# Designing a Minibinder against an HxlR-Family Regulator

A phenylalanine at the start of a short helix marked the binding site on the target, an HxlR-family transcriptional regulator from Thermodesulfobacteriota. Several arginines and a proline-containing loop lay nearby.

Target sequence: MISRCGVKELEGKSYRCFFELTLQVIGGKWKPIILYHLSQEKVLRFGALKKSMPGITQRMLTKQLRELEADRLVLREAYNEVPPRVEYSLTELGESLIPIFLEMKEWGIRYEQCVAGEVITGDGYESVEVSSSLADERG

Starting binder, 91 residues: DEEEEKEELIERYKNFLEKLMKLAGKKYPKLYNILKKYYNYISNLDNKSYKELKEIFDMEFDQLYEFILSELEKKGDEEKIEEFEELFEER

The predicted pose of the binder on its target:
């Protein structure tokens, strides 16, 4: 457990605190969404996952899933039937993230209510964007 | 018309599967055989509507992609994987 200036190493990941480790494992544009969908459904086919995430390519989704599999968060099962299919589910370790995702979802609900509460008119939403610094806190 | 569009959809997907089968070739006979069985399977879907086939093929296109990648990764053939990736990207 030796680190220079507090830097730790784990399977090619370098981090100073555990929050950084968590972000390297489940962070990014797609991984939290993938894990959340898998937490809501016990098993999802690759095609169903891709359909639920507009804009992701086959190659990008595969890359994300391979990284999640390497980090022991998802299970992959390929079936040689006709038509062929590949299914994904959470491991026990992946399932341990469910309370975290529920809190993230709850925060998103509270955030939406807060922002919507500040916008009184149905068509006036755009005018609030100019005076707000909410974008300073990026994920 | 819808019947003509349905026949074109099936034929286009069959042509795509033929390209995949050629790429699998003799090197990957198990993959070739699965693709051939799938080719024959879609030839027997003519009792489905155009809308049903489009939804099925959209989903199965993605499933087939990931299945092929999963099989080729077991073999460690990164060059062949990239060749398959390029075929799927052409669509």
């Amino acid at each position: 457990m030796i680190s220079r200036c507090g830097v730790k190493e784990l399977e090619g990941k370098s981090y100073r605190c555990f929050f950084e480790l968590t972000l390297q494992v489940i962070g990014g544009k797609w991984k939290p969404i993938i894990l959340y969908h898998l937490s809501q459904e016990k098993v999802l086919r690759f095609g169903a996952l891709k359909k639920s995430m507009p804009g992701i390519t086959q190659r990008m989704l595969t890359k994300q899933l391979r990284e999640l599999e390497a980090d022991r968060l998802v299970l992959r099962e390929a079936y040689n039937e006709v038509p062929p299919r590949v299914e994904y589910s959470l491991t026990e370790l992946g399932e341990s993230l469910i309370p975290i995702f529920l809190e993230m979802k709850e925060w998103g609900i509270r955030y939406e209510q807060c922002v919507a509460g500040e916008v009184i008119t149905g068509d006036g939403y755009e005018s609030v964007e100019v005076s707000s610094s909410l974008a300073d806190e990026r994920g | 018309d819808e019947e003509e569009e349905k026949e074109e959809l099936i034929e286009r997907y069959k042509n795509f599967l033929e390209k995949l089968m050629k790429l699998a070739g003799k090197k990957y006979p198990k993959l070739y055989n699965i693709l051939k069985k799938y080719y024959n399977y879609i030839s027997n879907l003519d009792n489905k509507s155009y809308k049903e086939l489009k939804e099925i093929f959209d989903m199965e296109f993605d499933q087939l992609y990931e299945f092929i990648l999963s099989e080729l990764e077991k073999k460690g053939d990164e060059e062949k994987i990239e060749e398959f990736e390029e075929l799927f990207e052409e669509r």

All structures and shifts in binding came from computation, and none was checked experimentally. Each mutant was made from, and compared with, the best binder so far, called the parent sequence.

## 1. Glu60 to Asn

Glu60, in the binder's third helix, lay against the target's Pro83. With Asn there, the mutant was expected to be a much weaker binder. Asn still touched Pro83, and although binder Glu82 lost its salt bridge to target Arg59, the contacts did not explain so large a drop.

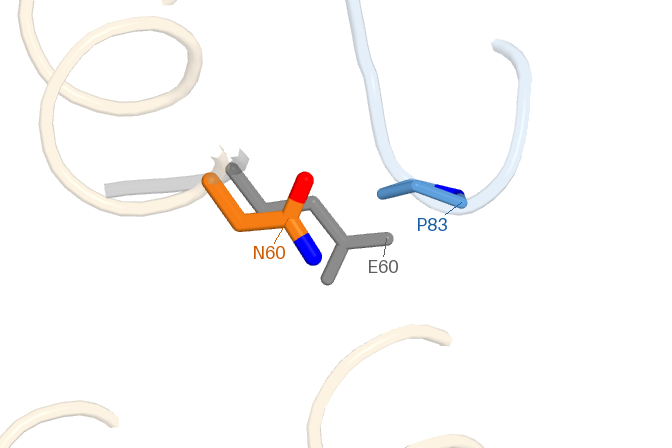
Glu60 to Asn beside Pro83, with the old side chain gray, the new one orange and target residues blue. Throughout, dashed lines are the polar contacts of just the one model drawn; only those that persist from model to model count as bonds in the text.

## 2. Tyr41 to Gln and Arg91 to Leu

Tyr41, in the second helix, rested on target Val82 and Pro83, while the terminal Arg91 had no lasting contact. This mutant was expected to be a stronger binder and became the parent sequence. Gln41 hydrogen-bonded to the Val82 backbone, possibly anchoring that loop. Leu91 stayed off the target, but neither substitution was tested alone.

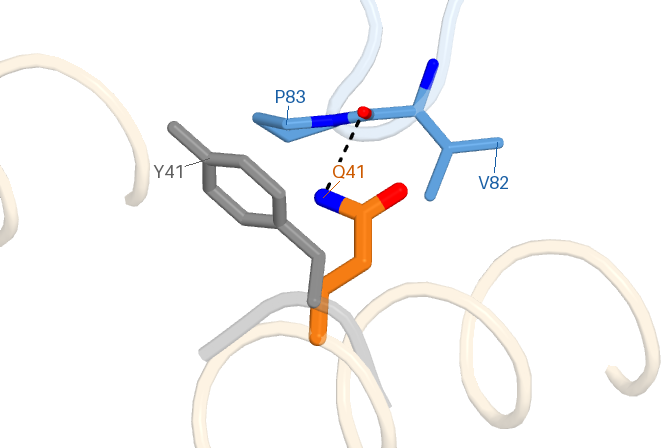
Tyr41 to Gln, with target Val82 and Pro83.

## 3. Gln63 to Phe and Glu89 to Thr

Gln63, in the third helix, touched target Arg45 and hydrogen-bonded to the backbone of Phe46, Gly47 and Val86. Glu89, in the fourth, grazed target Arg59. Much weaker binding was expected, and no reliable complex emerged. Phenylalanine's side chain cannot make those hydrogen bonds, which may have contributed.

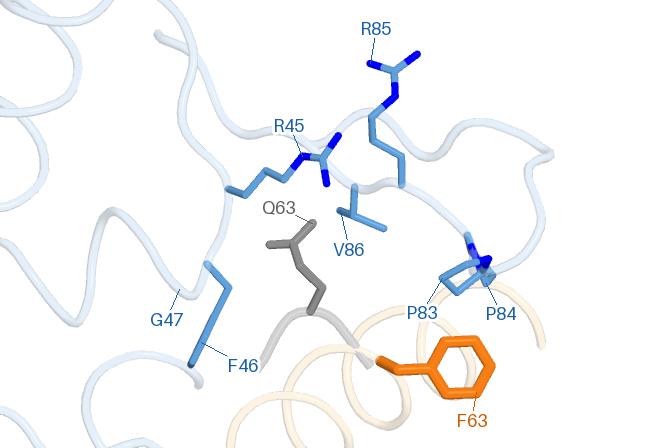
Gln63 to Phe, with target Arg45, Phe46, Gly47 and Val86.

## 4. Glu60 to Val, Tyr65 to Glu, Glu66 to Tyr and Leu69 to Trp

Along the third helix, Glu60 touched target Pro83, Tyr65 met Phe46 and Gln58, Glu66 paired with Arg66 and Arg76, and Leu69 brushed Arg66. The combination was expected to be a far weaker binder. Its placement was uncertain, and no single substitution could be blamed.

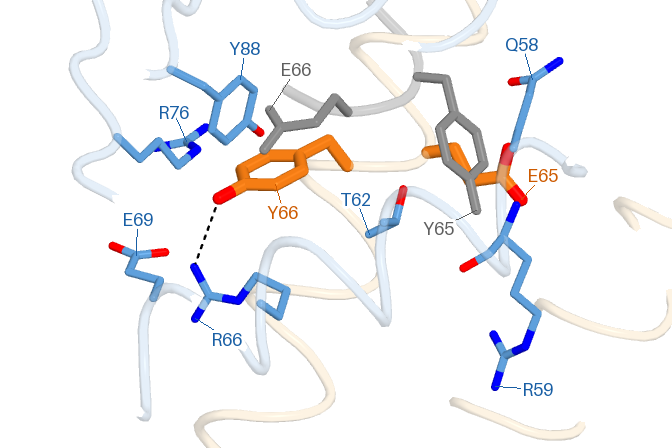
Glu66 to Tyr and Tyr65 to Glu, with target Gln58, Arg66, Arg76 and Tyr88.

## 5. Tyr38 to Trp

Tyr38, in the second helix, sat against target Pro83. The substitution gave what was expected to be a weaker binder. Trp covered target Val82, Pro83 and Pro84, but binder Gln41 lost its hydrogen bond to Val82, suggesting that the larger ring disturbed the fit.

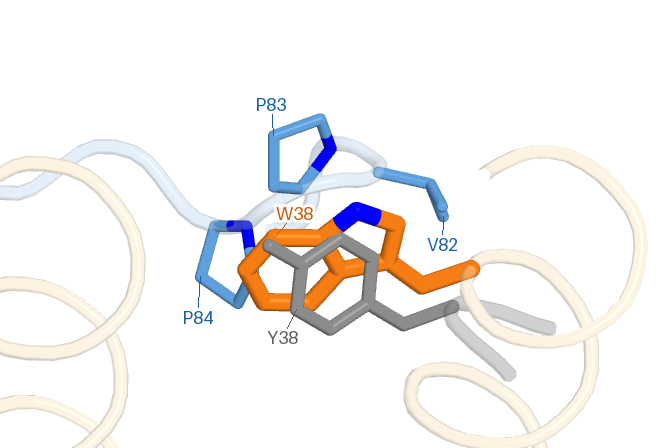
Tyr38 to Trp, with target Val82, Pro83 and Pro84.

## 6. Tyr65 to Val

The ring of Tyr65 leaned on target Phe46 and Gln58. A weaker binder was expected from this replacement. Val reached only Gln58, so lost aromatic packing against Phe46 was a likely cause.

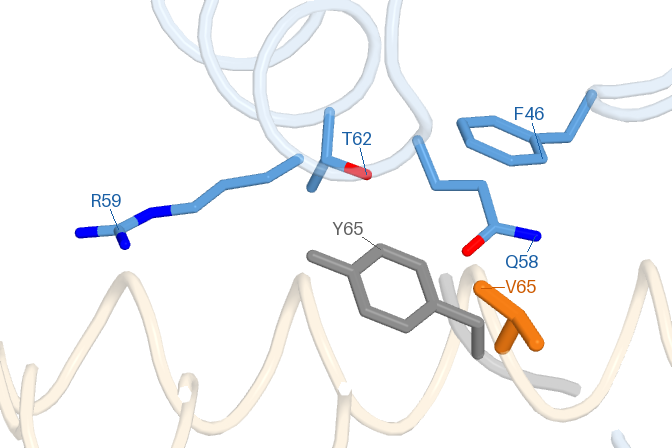
Tyr65 to Val, with target Phe46 and Gln58.

## 7. Gln63 to Asp, Glu66 to His, Phe67 to Val and Glu82 to Trp

Gln63 bonded to the target backbone, Glu66 paired with target Arg66 and Arg76, Phe67 touched Pro84, and Glu82, in the fourth helix, paired with Arg59. Together the substitutions were expected to make a much weaker binder. Asp63 gained a salt bridge to target Arg45 and Val67 retained Pro84, but His66 and Trp82 formed no salt bridges, perhaps outweighing the gain.

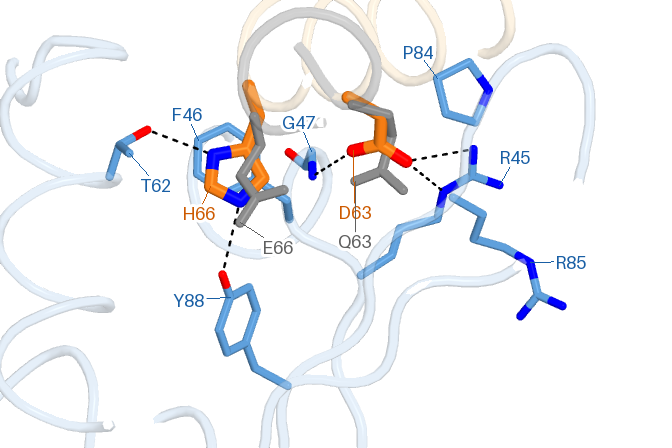
Glu66 to His and Gln63 to Asp, with target Arg45, Phe46, Thr62 and Tyr88.

## 8. Gln63 to Asp

Here only Gln63, with its backbone hydrogen bonds and Arg45 contact on the target, was replaced. The result was expected to be a stronger binder and was carried forward. Asp kept the bonds to target Gly47 and Val86 and added a salt bridge to Arg45. Its short carboxylate apparently suited both backbone amides and the nearby positive charge, so the previous mutant's drop probably arose from its other substitutions.

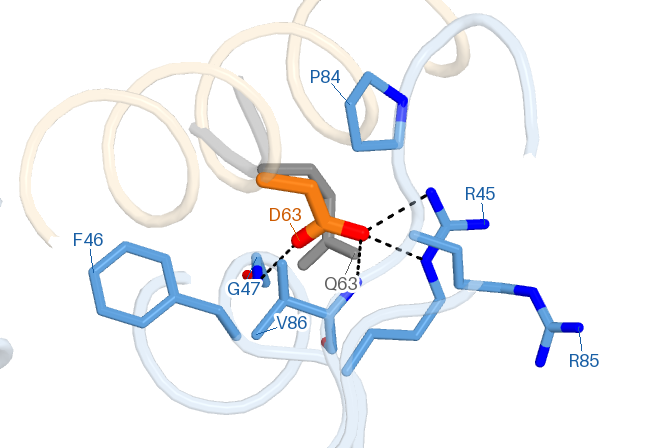
Gln63 to Asp, with target Arg45, Gly47 and Val86.

## 9. Asp63 to Glu

Asp63 linked target Arg45 with the Gly47 and Val86 backbone. Lengthening it by one methylene was expected to yield a weaker binder. Glu preserved the salt bridge and the Val86 bond but lost Gly47, implying that reach mattered as well as charge.

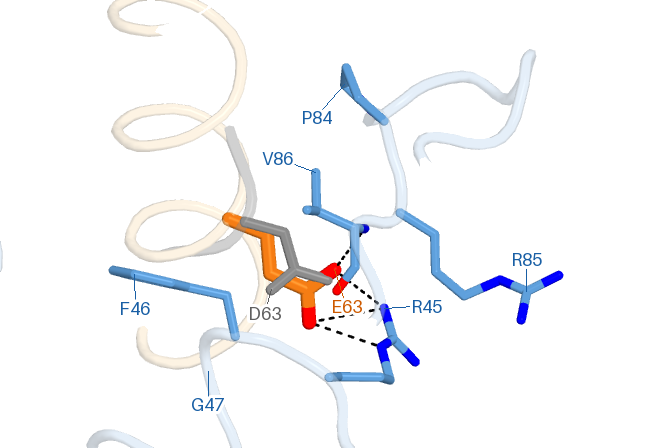
Asp63 to Glu, with target Arg45, Gly47 and Val86.

## 10. Met59 to Ile, Ser70 to Gly, Glu85 to Gln and Glu86 to Phe

In the third helix, Met59 covered target Arg45, Gly47 and Ala48, and Ser70 hydrogen-bonded to Arg76. In the fourth, Glu85 paired with target Arg59, while Glu86 had no persistent partner. Expected to be a stronger binder, this mutant became the parent sequence.

Ile59 retained target Arg45 and Gly47, Gly70 scarcely met the target, Gln85 hydrogen-bonded to Arg59, and Phe86 stayed clear. Binder Asp62 gained a salt bridge to target Lys50, and Asp63 a bond to the Phe46 backbone. The helix may have seated better, though no individual substitution could be credited.

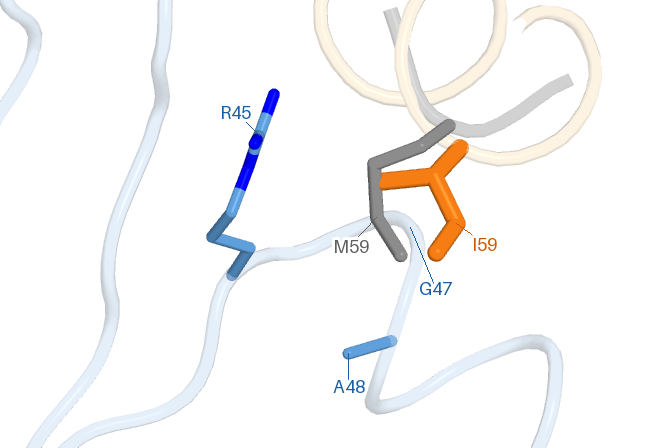
Met59 to Ile, with target Arg45, Gly47 and Ala48.

## 11. Tyr65 to Glu

Tyr65 still rested on target Phe46 and Gln58. With an acid in its place, the design was expected to be a weaker binder. Like Val, Glu touched only Gln58, and it formed no salt bridge that might have offset the missing ring.

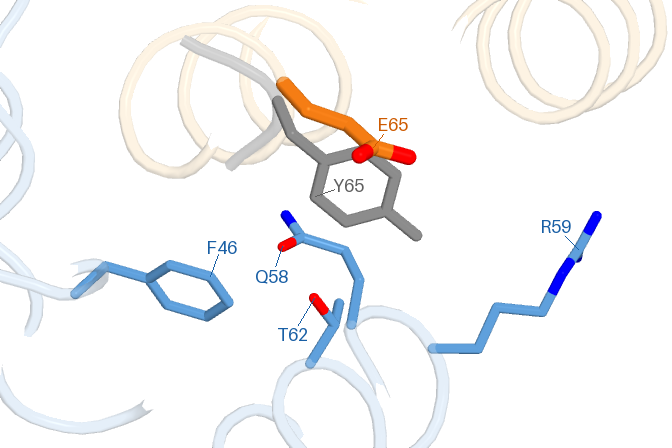
Tyr65 to Glu, with target Phe46, Gln58 and Arg59.

## 12. Glu66 to His and Glu89 to Thr

Glu66 hydrogen-bonded to target Thr62 and Tyr88 and paired with Arg66 and Arg76, while Glu89 now paired with Arg59. The expectation was a far weaker binder. His66 preserved the hydrogen bonds without the salt bridges, and Thr89 left the target. Lost charge pairing probably mattered, though each position's share was unresolved.

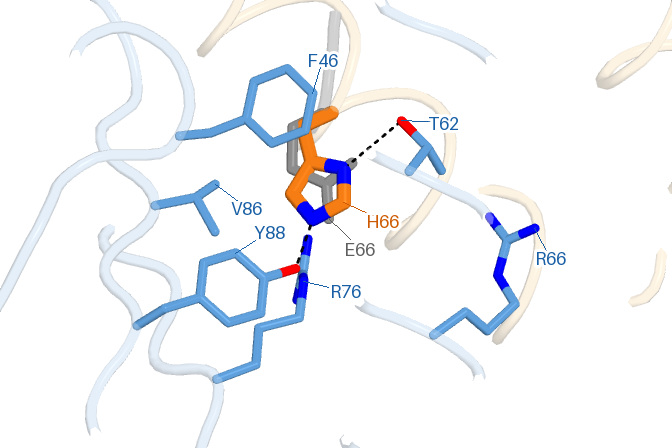
Glu66 to His, with target Thr62, Arg66, Arg76 and Tyr88.

## 13. Glu66 to Lys

This substitution reversed the charge that paired with target Arg66 and Arg76. The mutant was expected to be a much weaker binder. Lys still lay against target Phe46 and Val86, but lost the salt bridges and the bonds to Thr62 and Tyr88, and brought positive charge close to Arg76. As with His, packing apparently could not replace the carboxylate.

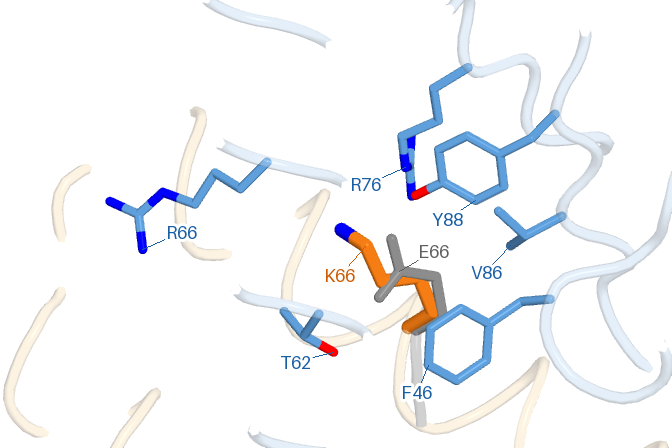
Glu66 to Lys, with target Phe46, Arg66 and Arg76.

## 14. Lys30 to Val

Lys30, in the second helix, made no regular contact with the target. Binding was expected to be essentially unchanged, and the parent sequence was retained. Val also stayed away from the interface, which probably explained the indifference.

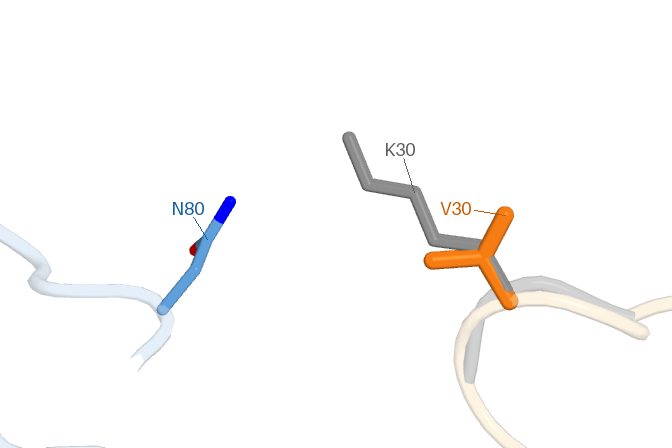
Lys30 to Val, with target Asn80.

## 15. Phe61 to Val and Tyr65 to Leu

Phe61, in the third helix, skimmed target Gln58, and Tyr65 met both Gln58 and Phe46. The pair was expected to produce a weaker binder. Val61 lost touch with the target and Leu65 missed Phe46. This agreed with a preference for the ring at 65, although Val61 may have contributed.

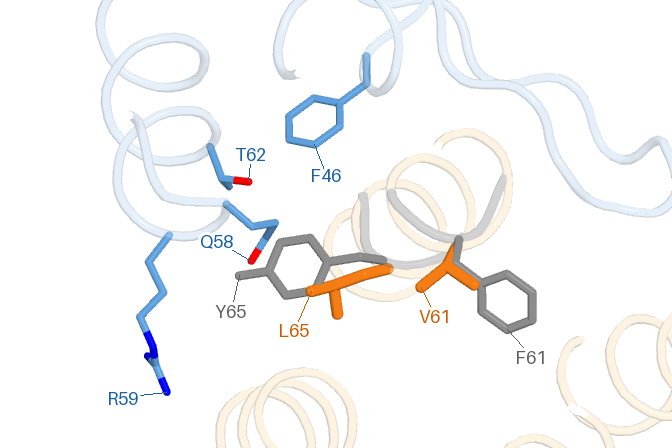
Tyr65 to Leu and Phe61 to Val, with target Phe46 and Gln58.

## 16. Asp62 to Asn

Asp62, in the third helix, touched target Phe46 and Gly47, paired with Lys50 and hydrogen-bonded to Gln58. The mutant was expected to be a comparable binder and was not adopted. Asn lost the salt bridge but kept the Gln58 bond and its packing against Phe46 and Lys50, suggesting that this charge was dispensable.

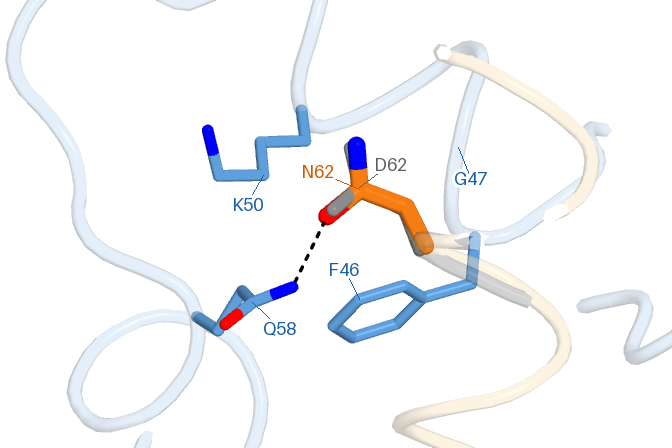
Asp62 to Asn, with target Phe46, Lys50 and Gln58.

## 17. Glu60 to Phe and Asp63 to Trp

Glu60 touched target Pro83, and Asp63 engaged Arg45 and the Phe46, Gly47 and Val86 backbone. With both replaced, a far weaker binder was expected, and no dependable binding mode was found. Trp may have overfilled the polar site, but position 60 had also been sensitive on its own.

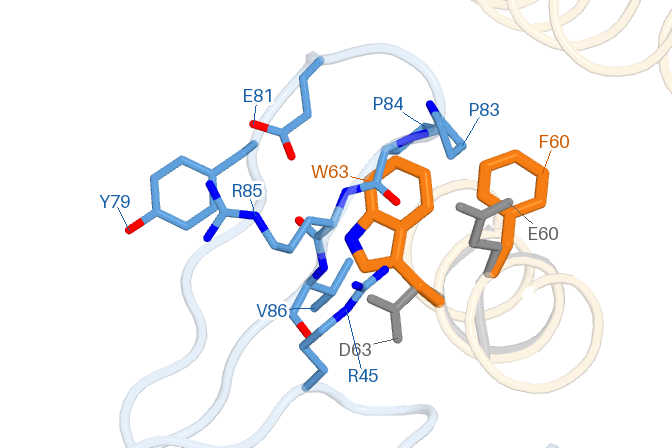
Asp63 to Trp and Glu60 to Phe, overlaid on the parent's pose, with target Arg45, Pro83 and Val86.

## What the predictions favored

The best design was mutant 10, which carried Gln41, Ile59, Asp63, Gly70, Gln85, Phe86 and Leu91. Its interface was confidently modelled, and it was expected to be a much stronger binder than the starting design.

Final sequence: DEEEEKEELIERYKNFLEKLMKLAGKKYPKLYNILKKYYNQISNLDNKSYKELKEIFDIEFDDLYEFILGELEKKGDEEKIEEFQFLFEEL

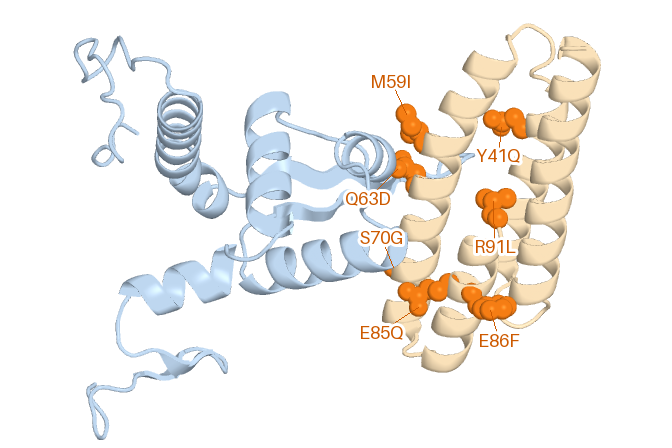
The final complex, with the target pale blue, the binder pale orange and side chains differing from the start as orange spheres.

The predictions favored an interface centered on the binder's third helix. Position 63 did best with a short acid against target Arg45 and the neighboring backbone, position 66 with glutamate between target Arg66 and Arg76, and position 65 with an aromatic ring on target Phe46. Glu60 was worth keeping for unclear reasons, whereas position 62 accepted either an acid or an amide. At the edges, binder Tyr38 and Gln41 held the target's Val82 loop, and acidic or polar side chains on the fourth helix met target Arg59.

The changes to avoid, by these predictions, were longer or bulkier residues at 63, loss or reversal of charge at 66, removal of the ring at 65, Asn at 60 and Trp at 38.